Nanobody design against ribosomal protein bS6

The target was bS6 from Acidobacteriota, a protein of the small ribosomal subunit.

Target sequence: MRLYDIVALVTPDLNDEDAQKVASEYRKILSDGGAEIVKDETWGRRRLAFPILRKREAYYHYFQVSAEPAAIAETERRMKLSDQVLRHLAVRADLELKRAAKSAVRQREKAAKRPPRPPAPMAPTVPPPSAEASAPAEKGEPS

Starting nanobody: QVQLQESGGGLVQAGGSLRLSCAASGNTFDLFLLGWYRQAPGKEREFVAAIAYSGGTEYADSVKGRFTISRDNAKNTVYLQMNSLKPEDTAVYYCASIISGYWGQGTQVTVSS

The predicted pose of the binder on its target:
Amino acid sequence: MRLYDIVALVTPDLNDEDAQKVASEYRKILSDGGAEIVKDETWGRRRLAFPILRKREAYYHYFQVSAEPAAIAETERRMKLSDQVLRHLAVRADLELKRAAKSAVRQREKAAKRPPRPPAPMAPTVPPPSAEASAPAEKGEPS
Amino acid sequence: QVQLQESGGGLVQAGGSLRLSCAASGNTFDLFLLGWYRQAPGKEREFVAAIAYSGGTEYADSVKGRFTISRDNAKNTVYLQMNSLKPEDTAVYYCASIISGYWGQGTQVTVSS
């Protein structure tokens, strides 16, 4: 059993009651898969900073669960098939935080690829989670 | 999409303190994991600290006990309180959206002896 954070974005085409029913369906899927629900929170209907599937709002719902990976995988599979879930995220925050630290170490080892990135116009998506060494002269400096 | 803007850098004497801020904009989904990285002259960018929307944190060993990361989820702002600063902390400090891979412009921190 591991601790997971799950965020689901439910279509604004539903009213509040129906959006809560969608969240309750996923709570049941998690529980049926053996997950222990630690937190179950609506974060409410929020305006999106940019559209997702042409929607400018979404109902945010948050679960924190203790679960086996298989229960999470099944829940994600069902969310991906749903027309009512615009997007979801399921992460082990502890693992992702540690992975970020490892990625920084690996980036030091691959200096050949990605030197210090000037922020603005080169706000490149430098680290994929497994950021690897890149060319040392990649910094774009205006002349 | 995601935008990150650091502030709070400056010049400080060894033993001093600074507080960095990172104003983030974007969907909470994309801002779930935020962190600070730094790059000193002639060195590679290195991890400093990270924080999840849900509250978990991670620190580089070199800053544990001296630096504290926190976030205000209502403002989408992440902070780095840096205490007991040393000359080796001199670097450009970058805010990052770890899941989405966006970086800010950076803010210079210079610690003089």
């Amino acid at each position: 059993m591991r601790l997971y954070d799950i965020v689901a974005l439910v279509t604004p085409d539903l009213n509040d009651e129906d959006a809560q029913k969608v969240a309750s369906e996923y709570r049941k899927i998690l529980s049926d898969g053996g997950a222990e629900i630690v937190k179950d929170e609506t974060w409410g209907r929020r305006r999106l900073a940019f559209p997702i599937l042409r929607k400018r709002e979404a109902y945010y719902h948050y679960f924190q669960v203790s679960a086996e990976p298989a229960a999470i995988a099944e829940t994600e599979r069902r969310m991906k098939l749903s027309d009512q879930v615009l997007r979801h995220l399921a992460v082990r925050a502890d693992l992702e935080l540690k992975r970020a630290a490892k990625s920084a170490v690996r980036q030091r080892e691959k200096a050949a690829k990605r030197p210090p990135r000037p922020p603005a116009p080169m706000a490149p998506t430098v680290p994929p989670p497994s950021a690897e060494a890149s060319a040392p002269a990649e910094k774009g400096e205006p002349s | 999409q995601v935008q990150l803007q650091e502030s709070g850098g400056g010049l400080v004497q060894a033993g001093g303190s600074l507080r960095l801020s990172c104003a983030a904009s974007g969907n909470t989904f994309d801002l779930f994991l935020l962190g600070w990285y730094r790059q000193a002259p002639g060195k590679e960018r290195e991890f400093v600290a990270a924080i999840a929307y849900s509250g978990g944190t991670e620190y580089a060993d070199s800053v544990k006990g001296r630096f504290t990361i926190s976030r205000d989820n209502a403002k989408n702002t992440v902070y780095l309180q840096m205490n007991s600063l040393k000359p080796e902390d001199t670097a450009v400090y970058y805010c990052a959206s770890i899941i989405s891979g966006y970086w800010g412009q950076g803010t210079q921190v210079t610690v003089s002896s």

The site spanned a largely hydrophobic strand surface (including V7, W43, Y60, L89 and V91, with charged D5 and R87), a loop carrying L48, A49 and F50, and a helical stretch from A93 to A104. Nanobody positions are numbered sequentially, not by an antibody scheme. Nothing was measured in a laboratory: all structures and outcomes came from computer prediction. Each variant was built on and compared with the parent sequence, the best design up to that point. All substitutions were in the binder.

Variant 1. E to D at position 58 (CDR2) and I to V at position 99 (CDR3) made predicted binding much weaker, and the complex could not be modelled reliably. Binder E58 had rested against target L97, and binder I99 against target L89. Each replacement was one carbon smaller and may have fallen short of its partner.

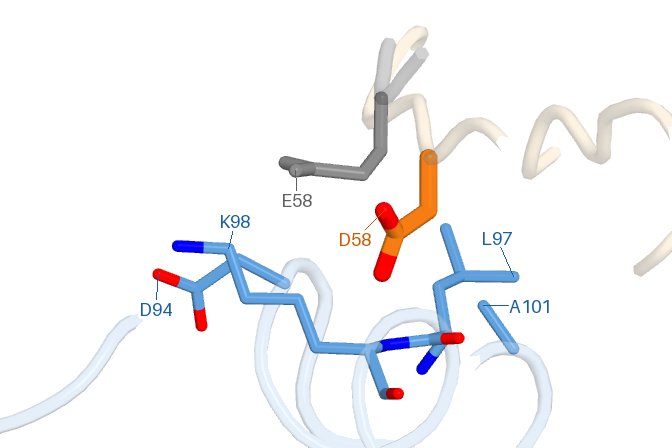
E to D at position 58 near target L97 and K98, with the old side chain gray, the new one orange and target residues blue. Only one of the repeated predictions is pictured each time, with dashes for its possible hydrogen bonds; some don't hold up in repeat predictions, and the text doesn't count them.

Variant 2. Three CDR substitutions, F to V at position 29, F to K at 32 and Y to V at 53, gave far lower predicted affinity and no dependable placement. Binder F29 had lain against target R87, H88 and L89, F32 against target D5, V7, L89 and V91, and Y53 against target W43. Removing three rings and adding a charge probably left this surface poorly covered.

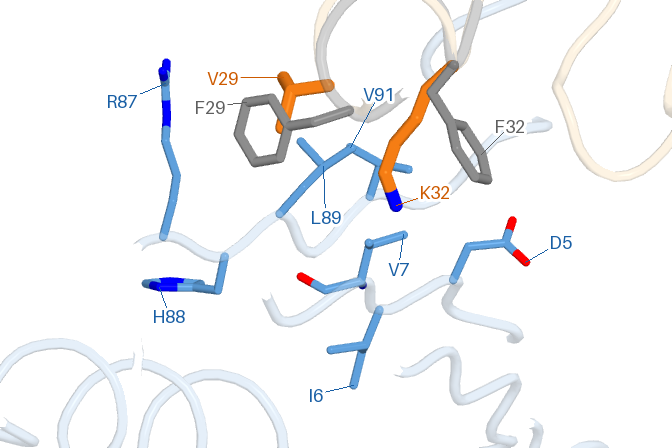
F to V at position 29 and F to K at 32, overlaid on the parent pose near target V7, H88, L89 and V91.

Variant 3. G to E at position 56 (CDR2) left predicted affinity about the same. The glycine had only grazed target L97. The glutamate sat near the like charge of target D5, but the binder shifted, perhaps easing any repulsion. The parent sequence was kept.

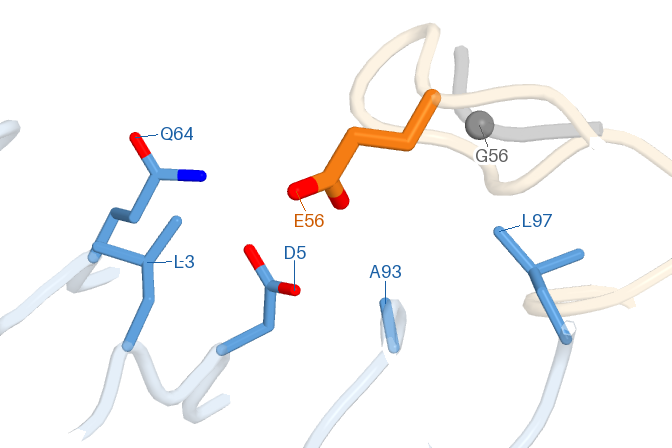
G to E at position 56, with target D5, Q64 and L97.

Variant 4. With I to T at position 51 (CDR2) and I to V at 99, predicted binding was essentially unchanged, and neither was adopted. Position 51 brushed target L97 either way, while the valine kept only a slight contact with target L89 as the pose moved. Its tolerance here pointed to the aspartate at 58 as the likelier problem in variant 1.

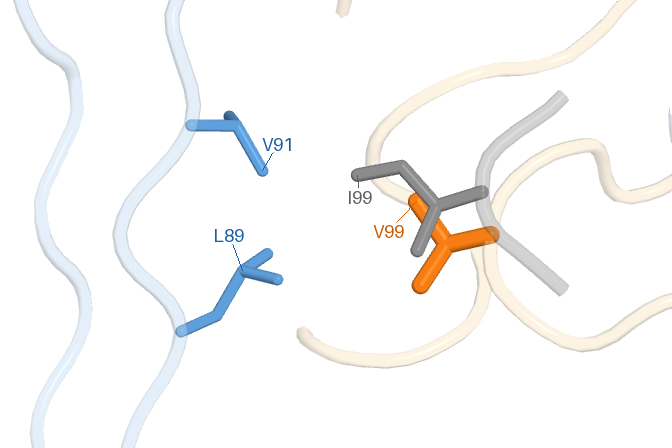
I to V at position 99 beside target L89 and V91.

Variant 5. N to V at position 27 (CDR1) and S to W at 54 (CDR2) weakened predicted binding sharply, leaving the binder's position uncertain. Binder N27 had touched target L48 and F50 and hydrogen-bonded to the backbone of target A49, while binder S54 had hydrogen-bonded to target D5. Valine has no polar side chain and tryptophan is far bulkier than serine, so either could have been responsible.

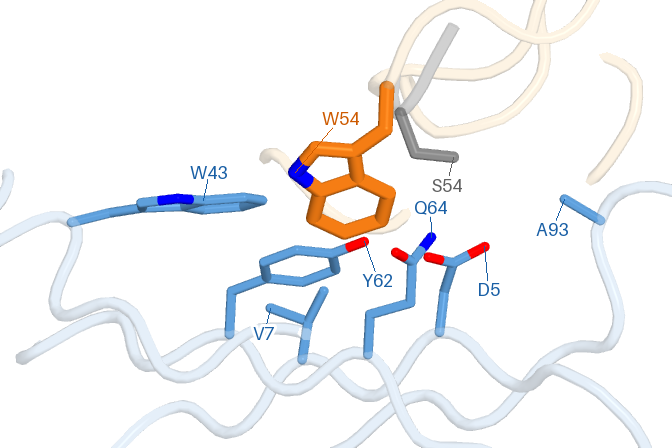
S to W at position 54, overlaid on the parent pose near target D5, W43 and Y62.

Variant 6. Predicted affinity was lower with E to L at position 58. The leucine kept the contact with target L97 and added K98, but the binder moved. Its framework gained a hydrogen bond from Y37 to the target A100 backbone, yet lost the E46 salt bridge to target R108 and the packing of Q1 on target F50 and F47 on target A100. Those losses apparently outweighed the gains.

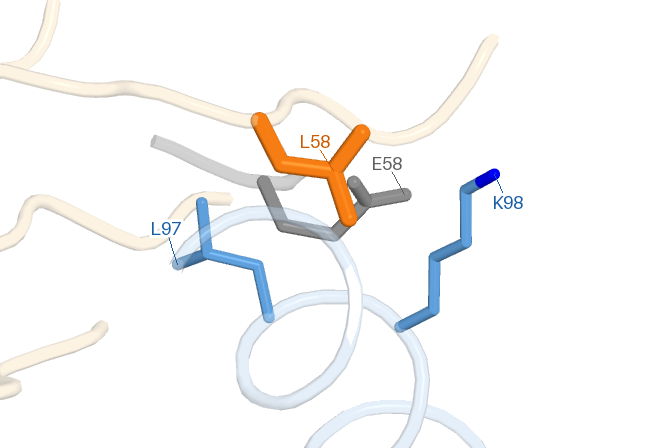
E to L at position 58, with target L97 and K98.

Variant 7. F to R at position 29 alone lowered predicted affinity greatly, and no trustworthy arrangement emerged. The ring had lain against target R87, H88 and L89. Arginine probably filled that space poorly and brought a positive charge close to R87.

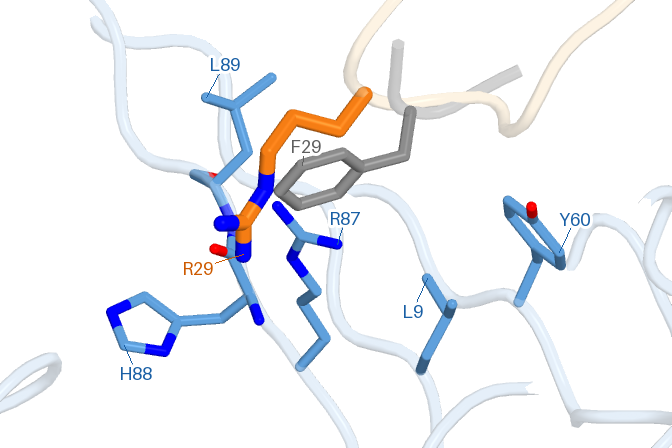
F to R at position 29, overlaid on the parent pose near target R87, H88 and L89.

Variant 8. I to L at position 99 made predicted binding stronger. The leucine still met target L89 and also reached E96, although binder L33 lost its packing against target L97 as the pose adjusted. Branching farther from the backbone may have helped leucine span strand and helix. This became the parent sequence.

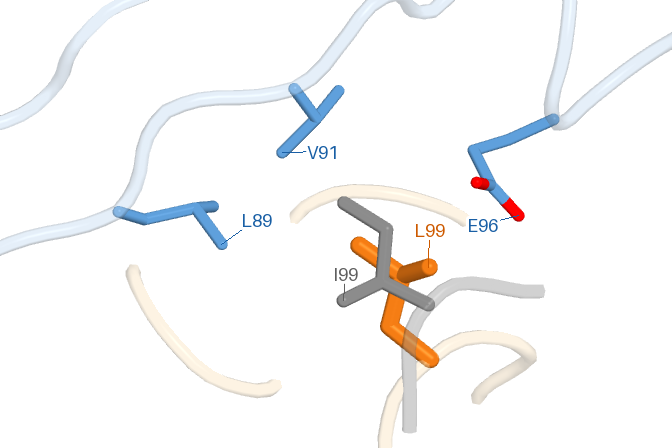
I to L at position 99, with target L89, V91 and E96.

Variant 9. For F to T at position 29, predicted binding was much weaker, with no reliable model of the complex. Threonine was presumably too small and polar to cover target R87, H88 and L89. As it is uncharged, loss of the ring seemed a better common explanation at this position than repulsion.

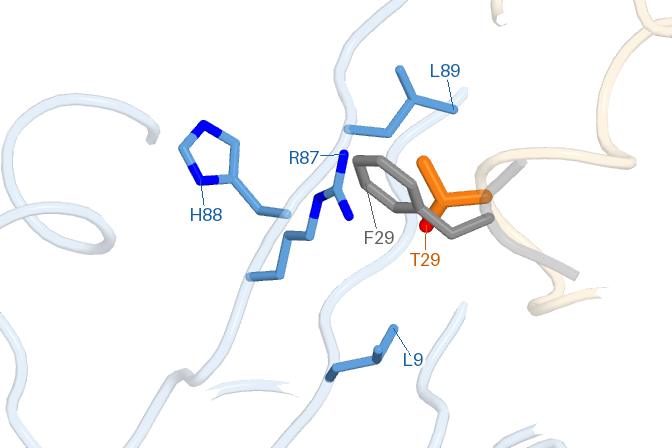
F to T at position 29, overlaid on the parent pose near target L9, R87, H88 and L89.

Variant 10. D to E at position 30 and L to V at 33, both in CDR1, gave higher predicted affinity. The longer acid kept the salt bridge to target R87 and also lay against F50, while the valine retreated from target E96 to a light touch. In the shifted pose, binder N27 gained packing on target A49 and binder L99 lost it on target L89. Either substitution could have helped, and both were carried forward.

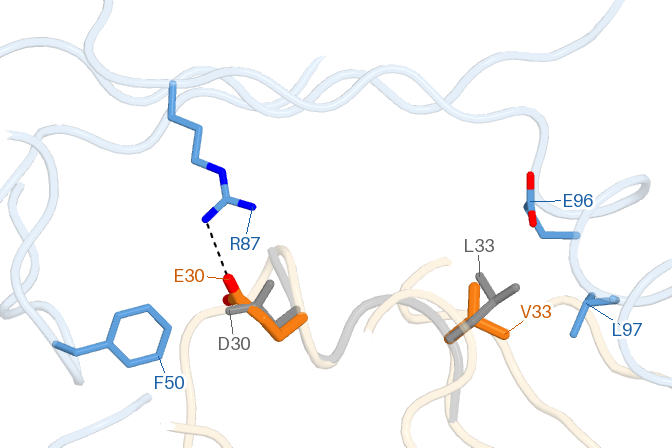
D to E at position 30 and L to V at 33, with the old binder overlaid on the new pose near target F50, R87, E96 and L97.

Variant 11. E to D at position 30, G to A at 56 and G to L at 101 (CDR3) together weakened predicted binding. The aspartate lost the salt bridge to target R87 and only skimmed F50. The alanine, like glycine, grazed target L97, and the leucine added faint contacts with target Q107, K110 and R114. The binder shifted and its S54 lost the hydrogen bond to target D5. The two lost polar interactions plausibly explained the decline.

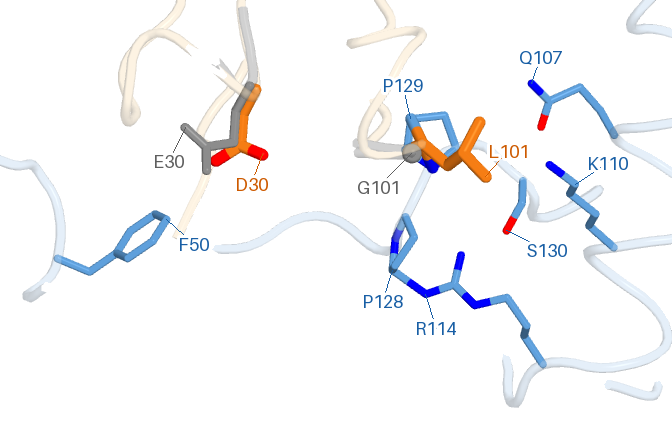
E to D at position 30 and G to L at 101, with the old binder overlaid on the new pose near target F50, Q107, K110 and R114.

Variant 12. Predicted affinity was far lower with N to M at position 27, F to E at 29 and T to I at 57 (CDR2), and the pose was unresolved. Binder N27 had hydrogen-bonded to the backbone of target A49 and F50, and binder F29 had by then also reached target V7 and L9. Binder T57 had hardly met target L97. Given variants 7 and 9, losing the ring was probably sufficient.

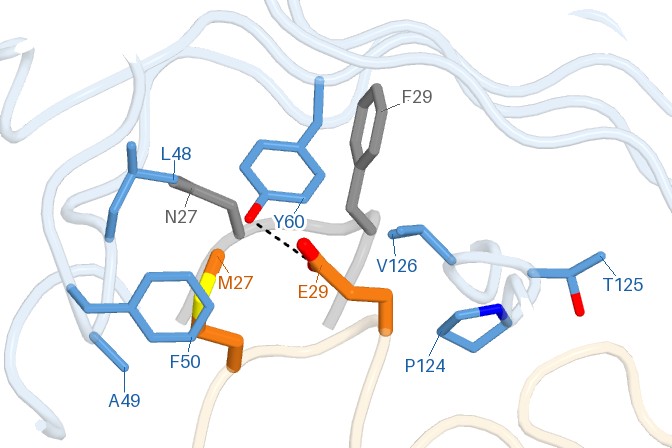
N to M at position 27 and F to E at 29, with target L48, A49, F50 and Y60.

Variant 13. T to I at position 28 (CDR1), I to V at 51 and Y to H at 53 made predicted binding much stronger. The threonine had only brushed target W43, R46 and Y60, whereas isoleucine settled against V7, W43 and Y60. Histidine kept the contact with target W43, and position 51 stayed peripheral. As the pose moved, binder V2, F29 and L99 gained contacts with target F50, I52 and L89, respectively. Hydrophobic packing at 28 was the likeliest cause, though it was not isolated. All three entered the parent sequence.

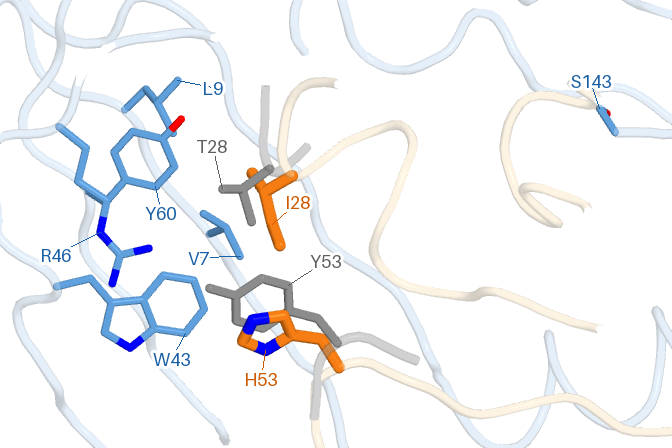
T to I at position 28 and Y to H at 53, with target V7, W43, R46 and Y60.

Variant 14. A to D at position 52 (CDR2) and S to A at 54 gave much lower predicted affinity and no credible docking. Binder A52 had lightly touched target A93 and L97, so aspartate may have put a charge in nonpolar surroundings. Alanine at 54 also removed the hydroxyl that bonded to target D5.

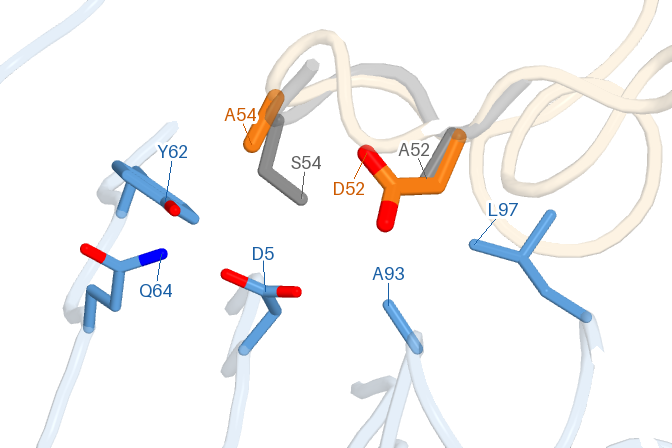
A to D at position 52 and S to A at 54, overlaid on the parent pose near target D5, A93 and L97.

Variant 15. With F to D at position 32, A to P at 50 (CDR2) and G to D at 101, predicted binding was far weaker and the binder could not be placed with confidence. Aspartate at 32 was probably ill suited to target V7, L89, V91 and acidic D5, which the ring had covered. Proline may also have distorted the backbone near target L97. Binder G101 had made no consistent contact.

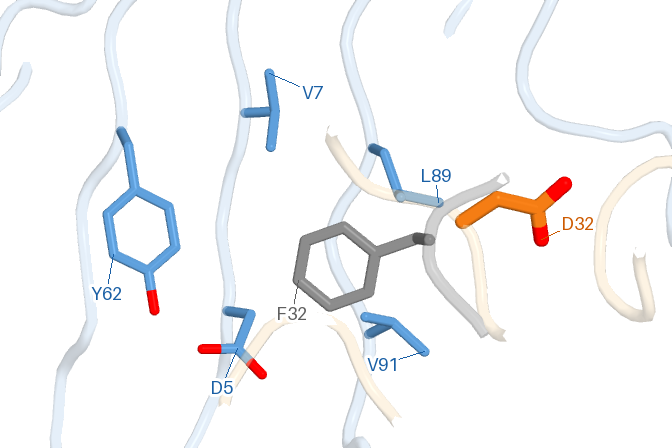
F to D at position 32, overlaid on the parent pose near target D5, V7, L89 and V91.

Variant 16. A to I at position 50 by itself lowered predicted affinity steeply, again without a reliable pose. The alanine had made only glancing contact with target L97, so lost contacts did not explain this. A branched side chain may have crowded the target helix or the binder's own residues.

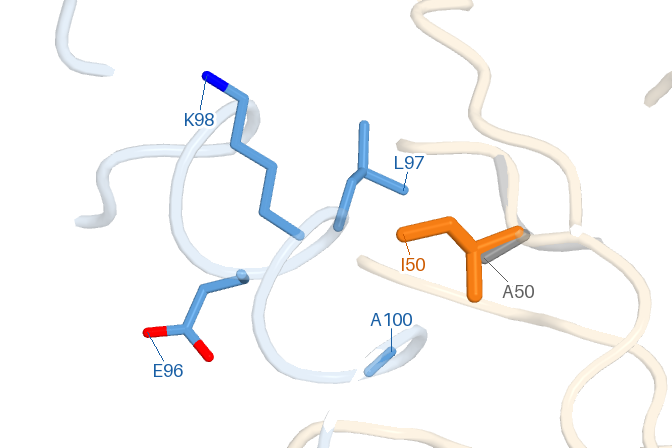
A to I at position 50, overlaid on the parent pose near target E96, L97 and A100.

Variant 17. I to Q at position 28 made predicted binding much weaker. Glutamine still met target W43 and Y60 but no longer V7. After the binder shifted, its F32 gained target Y62, but its V2 lost target F50, N27 lost a hydrogen bond to that residue's backbone, and F29 lost target H88. A nonpolar side chain here seemed to seat the whole loop.

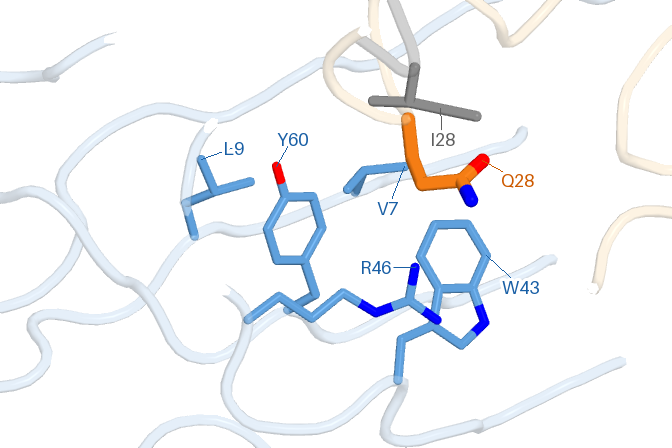
I to Q at position 28, with target V7, W43 and Y60.

Variant 18. Predicted affinity was much lower for V to Y at position 33. Where valine had just grazed target L97, tyrosine pressed against V91, E96 and L97. The pose changed, separating binder L99 from target V91 and binder V2 from target F50. The large ring probably displaced better contacts than it made.

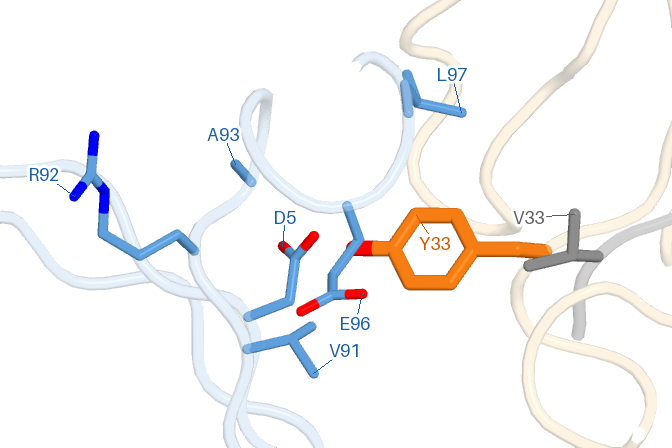
V to Y at position 33, with target V91, E96 and L97.

The best design was variant 13, whose predicted binding was much stronger than the starting nanobody's and whose interface was modelled with confidence. It carried the substitutions from variants 8, 10 and 13.

Final sequence: QVQLQESGGGLVQAGGSLRLSCAASGNIFELFVLGWYRQAPGKEREFVAAVAHSGGTEYADSVKGRFTISRDNAKNTVYLQMNSLKPEDTAVYYCASILSGYWGQGTQVTVSS

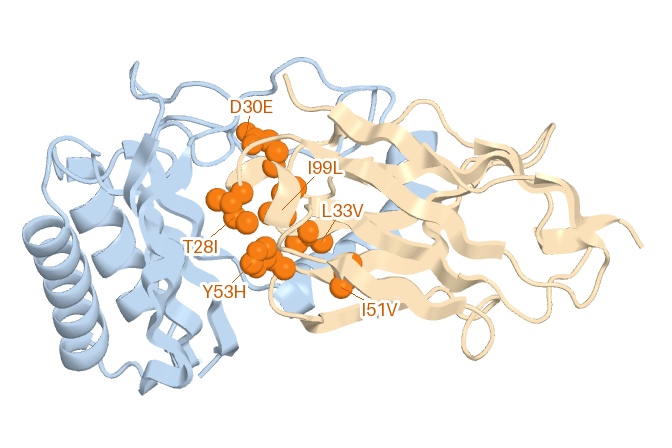
The final complex, with the target pale blue, the binder pale orange and side chains that differ from the start as orange spheres.

The predictions favored a hydrophobic CDR1 laid across the target's strands: binder I28 on target V7, W43 and Y60, F29 on target L9, I52 and R87 to L89, and F32 on target V7, L89 and V91. Leucine at binder position 99 linked target L89 and V91 to E96, and a ring at 53 met target W43. Around this core, the favored design had binder N27 bonding to the target A49 and F50 backbone, E30 pairing with target R87, S54 bonding to target D5, and E58 resting on target L97. Binder framework residues Y37 and F47 met the helix at target A100.

The predictions argued against replacing F29, putting glutamine at 28 or leucine at 58, and adding bulk at 33 or 50 beside the target helix. They also disfavored replacing N27, F32 or S54, although those changes were tested only in combination. Binder positions 51 and 56 appeared more tolerant.